Designing a nanobody against a phage tail assembly protein

The target is a phage tail assembly protein from Enterobacterales, or possibly one domain of it: MQFTETGTLAYGVQHNGVIHRDFEIRLQTVGDEIEVVAEVGSDIVDANFTVHLLARTLLRLGSIPAEEITPELLKDNLIYEDYTALLKAGRGAKKKLMDMKNGSETTDSTASSSASSDSLKPTSDA

The starting binder is a nanobody (VHH): QVQLQESGGGLVQPGGSLRLSCAASGSTDDISFMGWYRQVPGKERELVATIYQAGITRFADSARGRFTISRGNAKNTVYLQMNNLKPEDTAVYYCWSYEVWTLAPKTWGQGTQVTVSS

A model of the two together, with the target as the first chain:
């Protein structure tokens, strides 16, 4: 079983004259870390590491063939707003895993609903 | 979020050894990897060593062969073992942590002074 997040990029990535917006991203594995560390070298800044990880964890980006979803494609074509959307999606996939782990080890992670009344104070929740 | 606390710095003779510790607290499940930078006054911080979640380690050329990096039993503590210290290793050593899925991925400790001097 694999936790994924899906979504649609605001601008999309152009590949061979077509703009691709729909994506699915999976959790990283140990193998992804091993390969990305090998790819980025010794003194690499954090964004390059993340882009290499995105290229490996994007299961789908429109209809782009998987072997063509490369760090270079993303560096050259990914608009910053879409980059942040992919970061959020990767975090969401990790959050799904963490929620399953918390549910099996503790049940209190979401029990902060003190019956306060979401009697919907539009006035208080605005 | 994450707080980092270094310890273990001090004064040591050339050829000597020190072990630095870094304990992380707070939202530590979000940490992707940790490591050490160092800074000589008037210069930029430079990477010393990194340890990734799978246990892969990386070292700057100046540290390779003399330093090792490891995790403690709780995995939220990282150690830098520094052997065969030289005067040029004198610096403030900063623990840092990295969270891949965020726009502000690095967190820094306050630093611990290492001085190598006769």

All structures and binding effects described here are computed predictions, and none is an experimental result. Residues are numbered sequentially along each chain, without an antibody numbering scheme.

The site is mostly helical. The binder's CDR2 lies against target E33, I34, V37 and F49, beside a target loop running from V40 to D46. CDR3 stretches from target D46 and T50 to a largely hydrophobic patch that includes I25, L53, L54 and L87. CDR1 reaches target F49, K94 and M98. Each mutant is built on and compared with the best design so far, called the template.

The first mutant carries Y52F in CDR2, where the tyrosine rests against target E33, V37 and F49. The replacement is predicted to be tolerated without gain, so the template stays. Phenylalanine keeps these neighbours and adds target I44, suggesting that the hydroxyl contributes little.

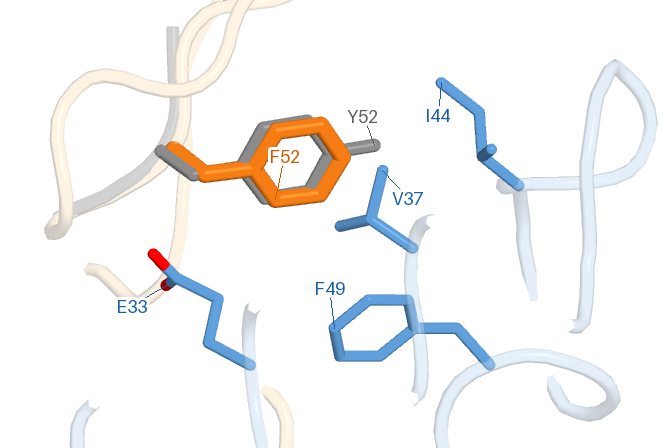
Y52F is shown with target E33, V37, I44 and F49, with the old side chain in gray, the new one in orange and target residues in blue. Only one of the repeated predictions is pictured each time, with dashes for its possible hydrogen bonds; the text follows the consensus of the predictions, so the two can differ.

T102G removes a CDR3 side chain that only grazes target L87 and R91. The modelled interaction is about as strong as before, and threonine is retained. Glycine remains at the fringe of the same residues, while binder Y98, V100 and W101 gain hydrogen bonds involving backbone atoms. The threonine side chain probably supplies little binding of its own.

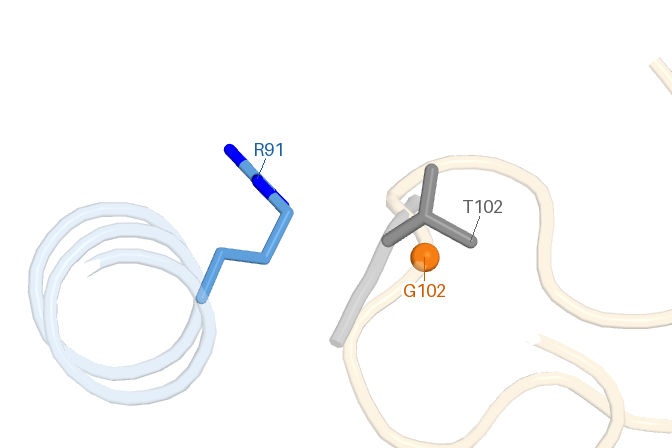
T102G is shown beside target R91.

E99S takes a negative charge out of CDR3, where the glutamate brushes target R91. Affinity is expected to stay level, and the template is unchanged. Serine makes no lasting target contact, although binder V100 now meets target T50 and binder W101 hydrogen-bonds to target Q28. The charge seems dispensable in this template.

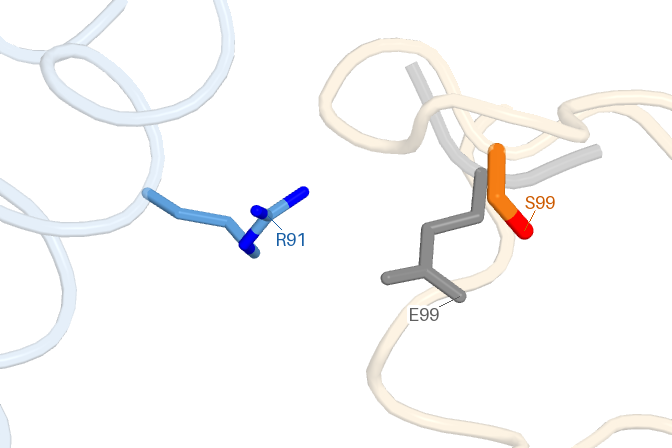
E99S is shown beside target R91.

In CDR1, F33V replaces a ring that leans on target F49 with a small branched side chain. This mutant is predicted to bind more tightly and becomes the template. The valine contacts target V45 instead, as binder Y52 now also does. Binder V100 gains target T50, and binder W101 gains a hydrogen bond to target Q28 while losing touch with L53. A smaller residue may let the target loop settle closer to the binder.

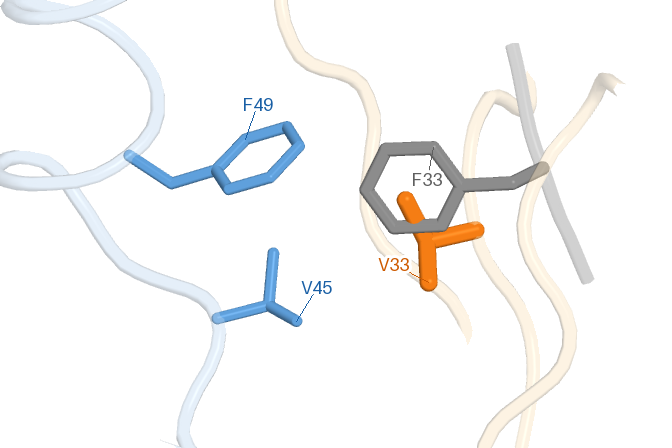
F33V is shown with target V45 and F49.

W101Q alters the CDR3 tryptophan that sits among target I25, L54, L87, G90 and R91 and hydrogen-bonds to Q28. The modelled interaction gets much weaker, so tryptophan stays. The mutant cannot be placed reliably on the target, leaving its contacts unknown. Glutamine can donate a hydrogen bond, but presumably cannot fill this hydrophobic patch as the broad indole ring does.

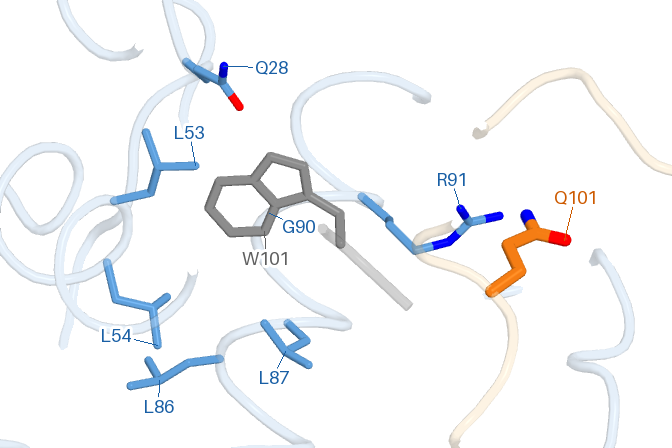
W101Q, laid onto the template's pose, is shown with target Q28, L53, L54, L86, L87, G90 and R91.

Y52I returns to the CDR2 tyrosine, now touching target E33, V37, V45 and F49. The replacement is predicted to be severely damaging and is dropped. No dependable bound arrangement emerges. Since phenylalanine is tolerated in the earlier template, this position probably needs the reach and flat face of an aromatic ring, beyond hydrophobicity alone.

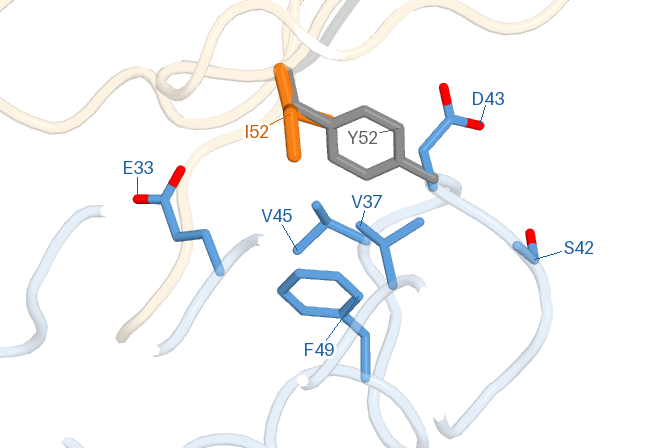
Y52I is shown with target E33, V37, S42, D43, V45 and F49.

A54K puts a long, positive side chain at a CDR2 position that makes a backbone hydrogen bond to target E33. It is expected to reduce affinity sharply, and alanine is kept. The modelled complex is too uncertain to read contacts from. Although lysine could in principle pair with the glutamate, it may be too large for this closely fitted turn.

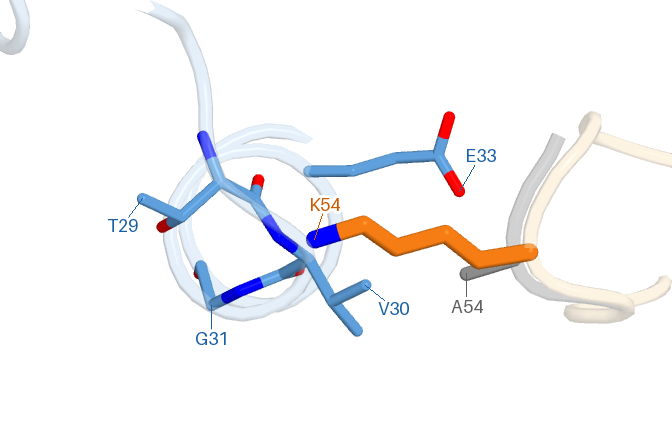
A54K, laid onto the template's pose, is shown with target T29, V30, G31 and E33.

The binder's own T50, in CDR2, lightly touches target D43 and V45, and T50D makes it acidic. Predicted binding hardly changes, and the template stands. The aspartate only skims target V45. Elsewhere, binder D30 forms a salt bridge with target K94 and binder R58 bonds to the target D43 backbone, while binder K106 trades a hydrogen bond to target V45 for contact with D46. The position may be too peripheral for its charge to matter.

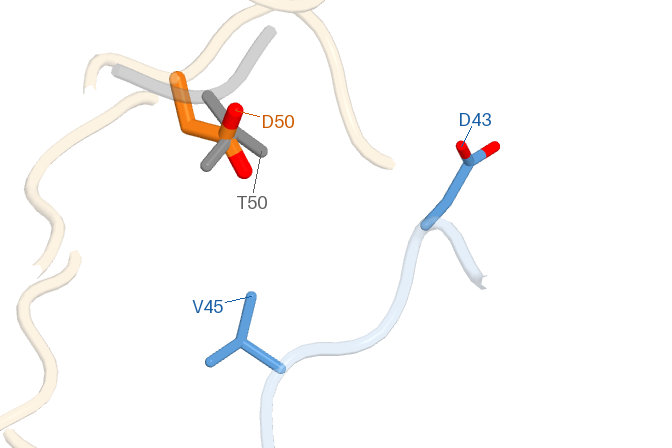
Binder T50D is shown with target D43 and V45.

W96L shrinks a residue at the base of CDR3 that lies against target V45. The mutant is predicted to bind more weakly and is set aside. Leucine has no persistent target contact, and binder Y52 and K106 also lose their hold on V45, though binder D30 gains a salt bridge to target K94. The large ring likely helps seat the target loop against several binder residues.

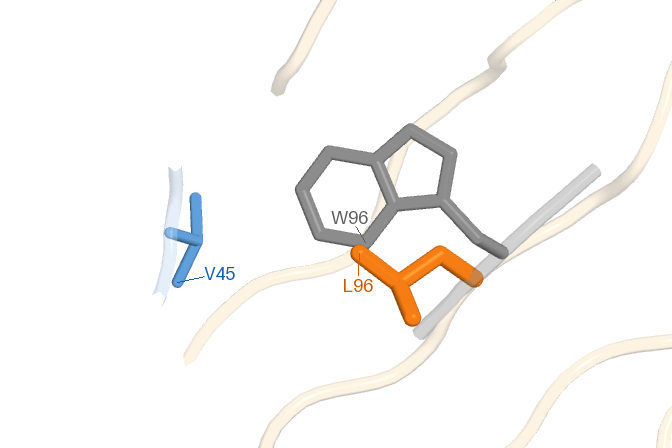
W96L is shown beside target V45.

R58M changes a CDR2 arginine that contacts target V37 and G41, hydrogen-bonds to the backbone of V37 and S42, and forms a salt bridge with D43. The modelled interaction holds about steady, and arginine remains. Methionine lies along target V37, G41 and S42 without those polar bonds. They may yield little net benefit, since forming them means giving up bonds to water.

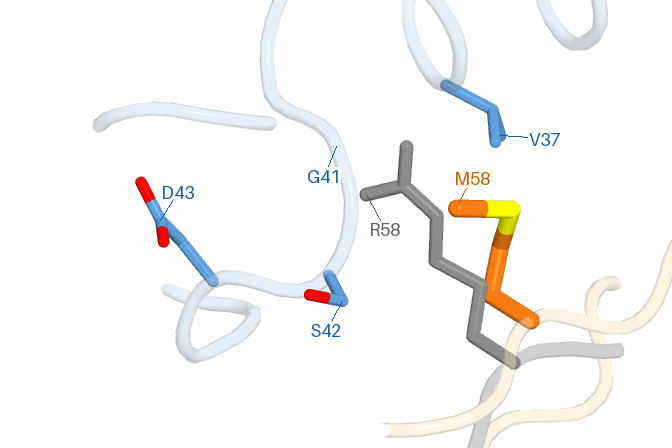
R58M is shown with target V37, G41, S42 and D43.

Nearby in CDR2, I56K replaces an isoleucine nestled against target E33, I34 and V37. This mutant is predicted to bind far more weakly and is not carried forward. It has no trustworthy position on the target. The likely cost is losing a branched hydrophobic side chain and pushing a charge against target I34 and V37, which nearby E33 apparently cannot offset.

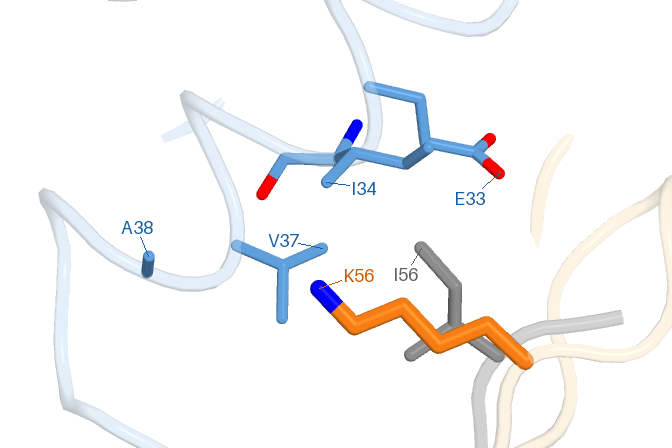
I56K, laid onto the template's pose, is shown with target E33, I34, V37 and A38.

V100I adds a carbon to a CDR3 valine touching target F49, T50 and L53. The replacement is expected to reduce affinity, so valine stays. Isoleucine keeps those contacts and makes a backbone hydrogen bond to target T50, but binder Y98 loses its own bond to that threonine. The extra bulk may disturb an already snug fit.

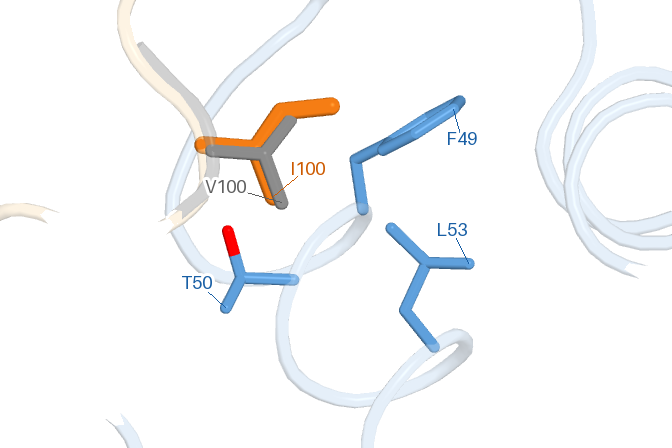
V100I is shown with target F49, T50 and L53.

S27N alters a CDR1 serine with no stable target contact. It is predicted to be neutral and is not adopted. Asparagine also fails to engage the target, probably because the position lies outside the interface.

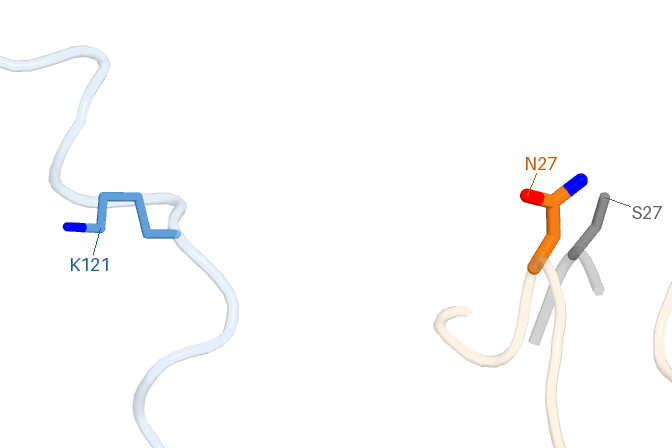
S27N is shown with target K121.

T102L revisits the CDR3 threonine, which in this template rests on target R91. The modelled interaction gets stronger, and the replacement joins F33V in the template. Leucine also rests on R91. Binder E99 gains a salt bridge to target K94 and binder W101 gains target T50 and L53, while binder Y98 loses its hydrogen bond to target T50 and V100 its contact there. With glycine neutral in the earlier template, a plausible reading is that leucine covers the arginine's hydrocarbon stem as neither smaller residue can.

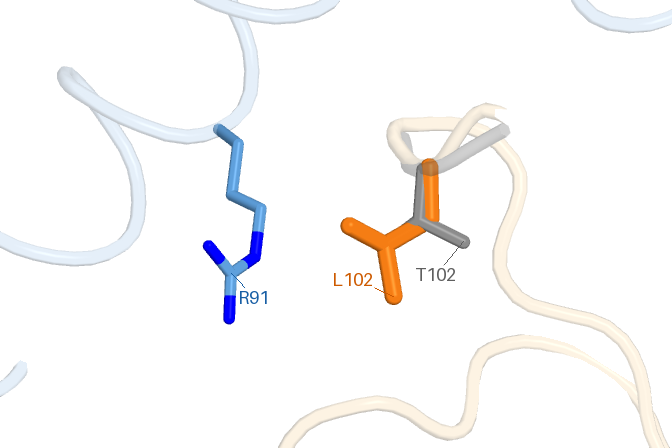
T102L is shown beside target R91.

P105K replaces a CDR3 proline that has no sustained contact with the target. It is expected to enhance affinity and enters the template. Lysine makes no sustained contact either. Binder V33 gains target F49, framework L47 gains target I44, and binder Y98 bonds to the target D46 backbone, while CDR2 gives up contacts with target V30, E33 and G41. These shifts do not clearly explain the result, though removing proline may let CDR3 adjust its shape.

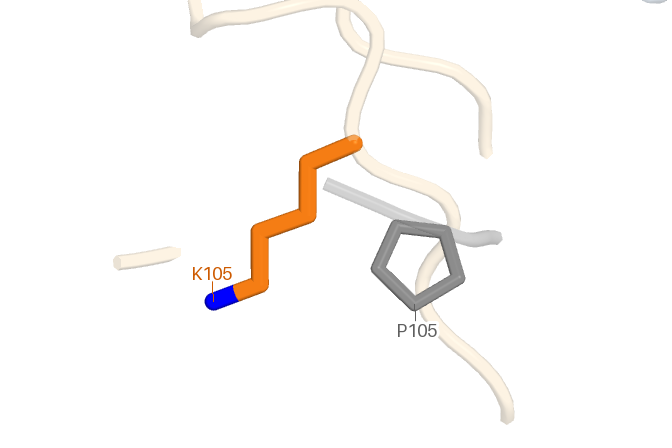
P105K is shown with no target residue close enough to draw.

The best design overall combines F33V, T102L and P105K. It is predicted to bind much more tightly than the starting nanobody, and its interface is modelled with confidence.

Its sequence is: QVQLQESGGGLVQPGGSLRLSCAASGSTDDISVMGWYRQVPGKERELVATIYQAGITRFADSARGRFTISRGNAKNTVYLQMNNLKPEDTAVYYCWSYEVWLLAKKTWGQGTQVTVSS

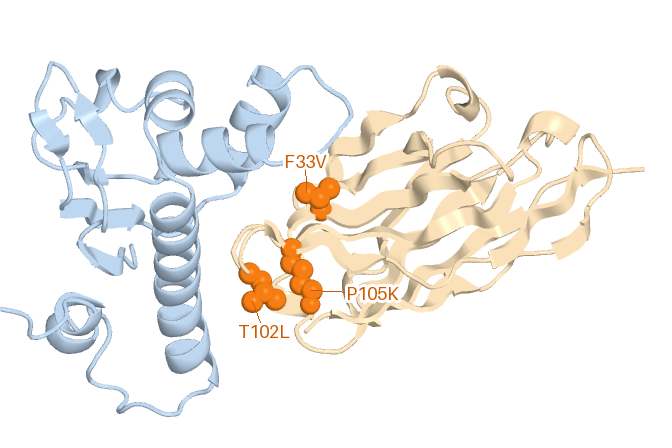
The final complex is shown with the target in pale blue, the binder in pale orange and the side chains changed by F33V, T102L and P105K as orange spheres.

The predictions favor a binder that covers this target's hydrophobic surfaces with closely fitted side chains. In CDR3, that means tryptophan at 101 for the patch around target L54 and L87, tryptophan at 96 for target V45, valine at 100, and leucine at 102 along target R91. They also favor a small hydrophobic residue at binder position 33, an aromatic ring at 52, alanine at 54 and a branched hydrophobic residue at 56. Lysine is preferred to proline at 105, apparently through an indirect effect, while binder positions 27, 50, 58 and 99 accept the replacements tried. The changes to avoid, on these predictions, are above all lysine at 54 or 56 and loss of the ring at 52 or 101, followed by a smaller residue at 96 or a larger one at 100.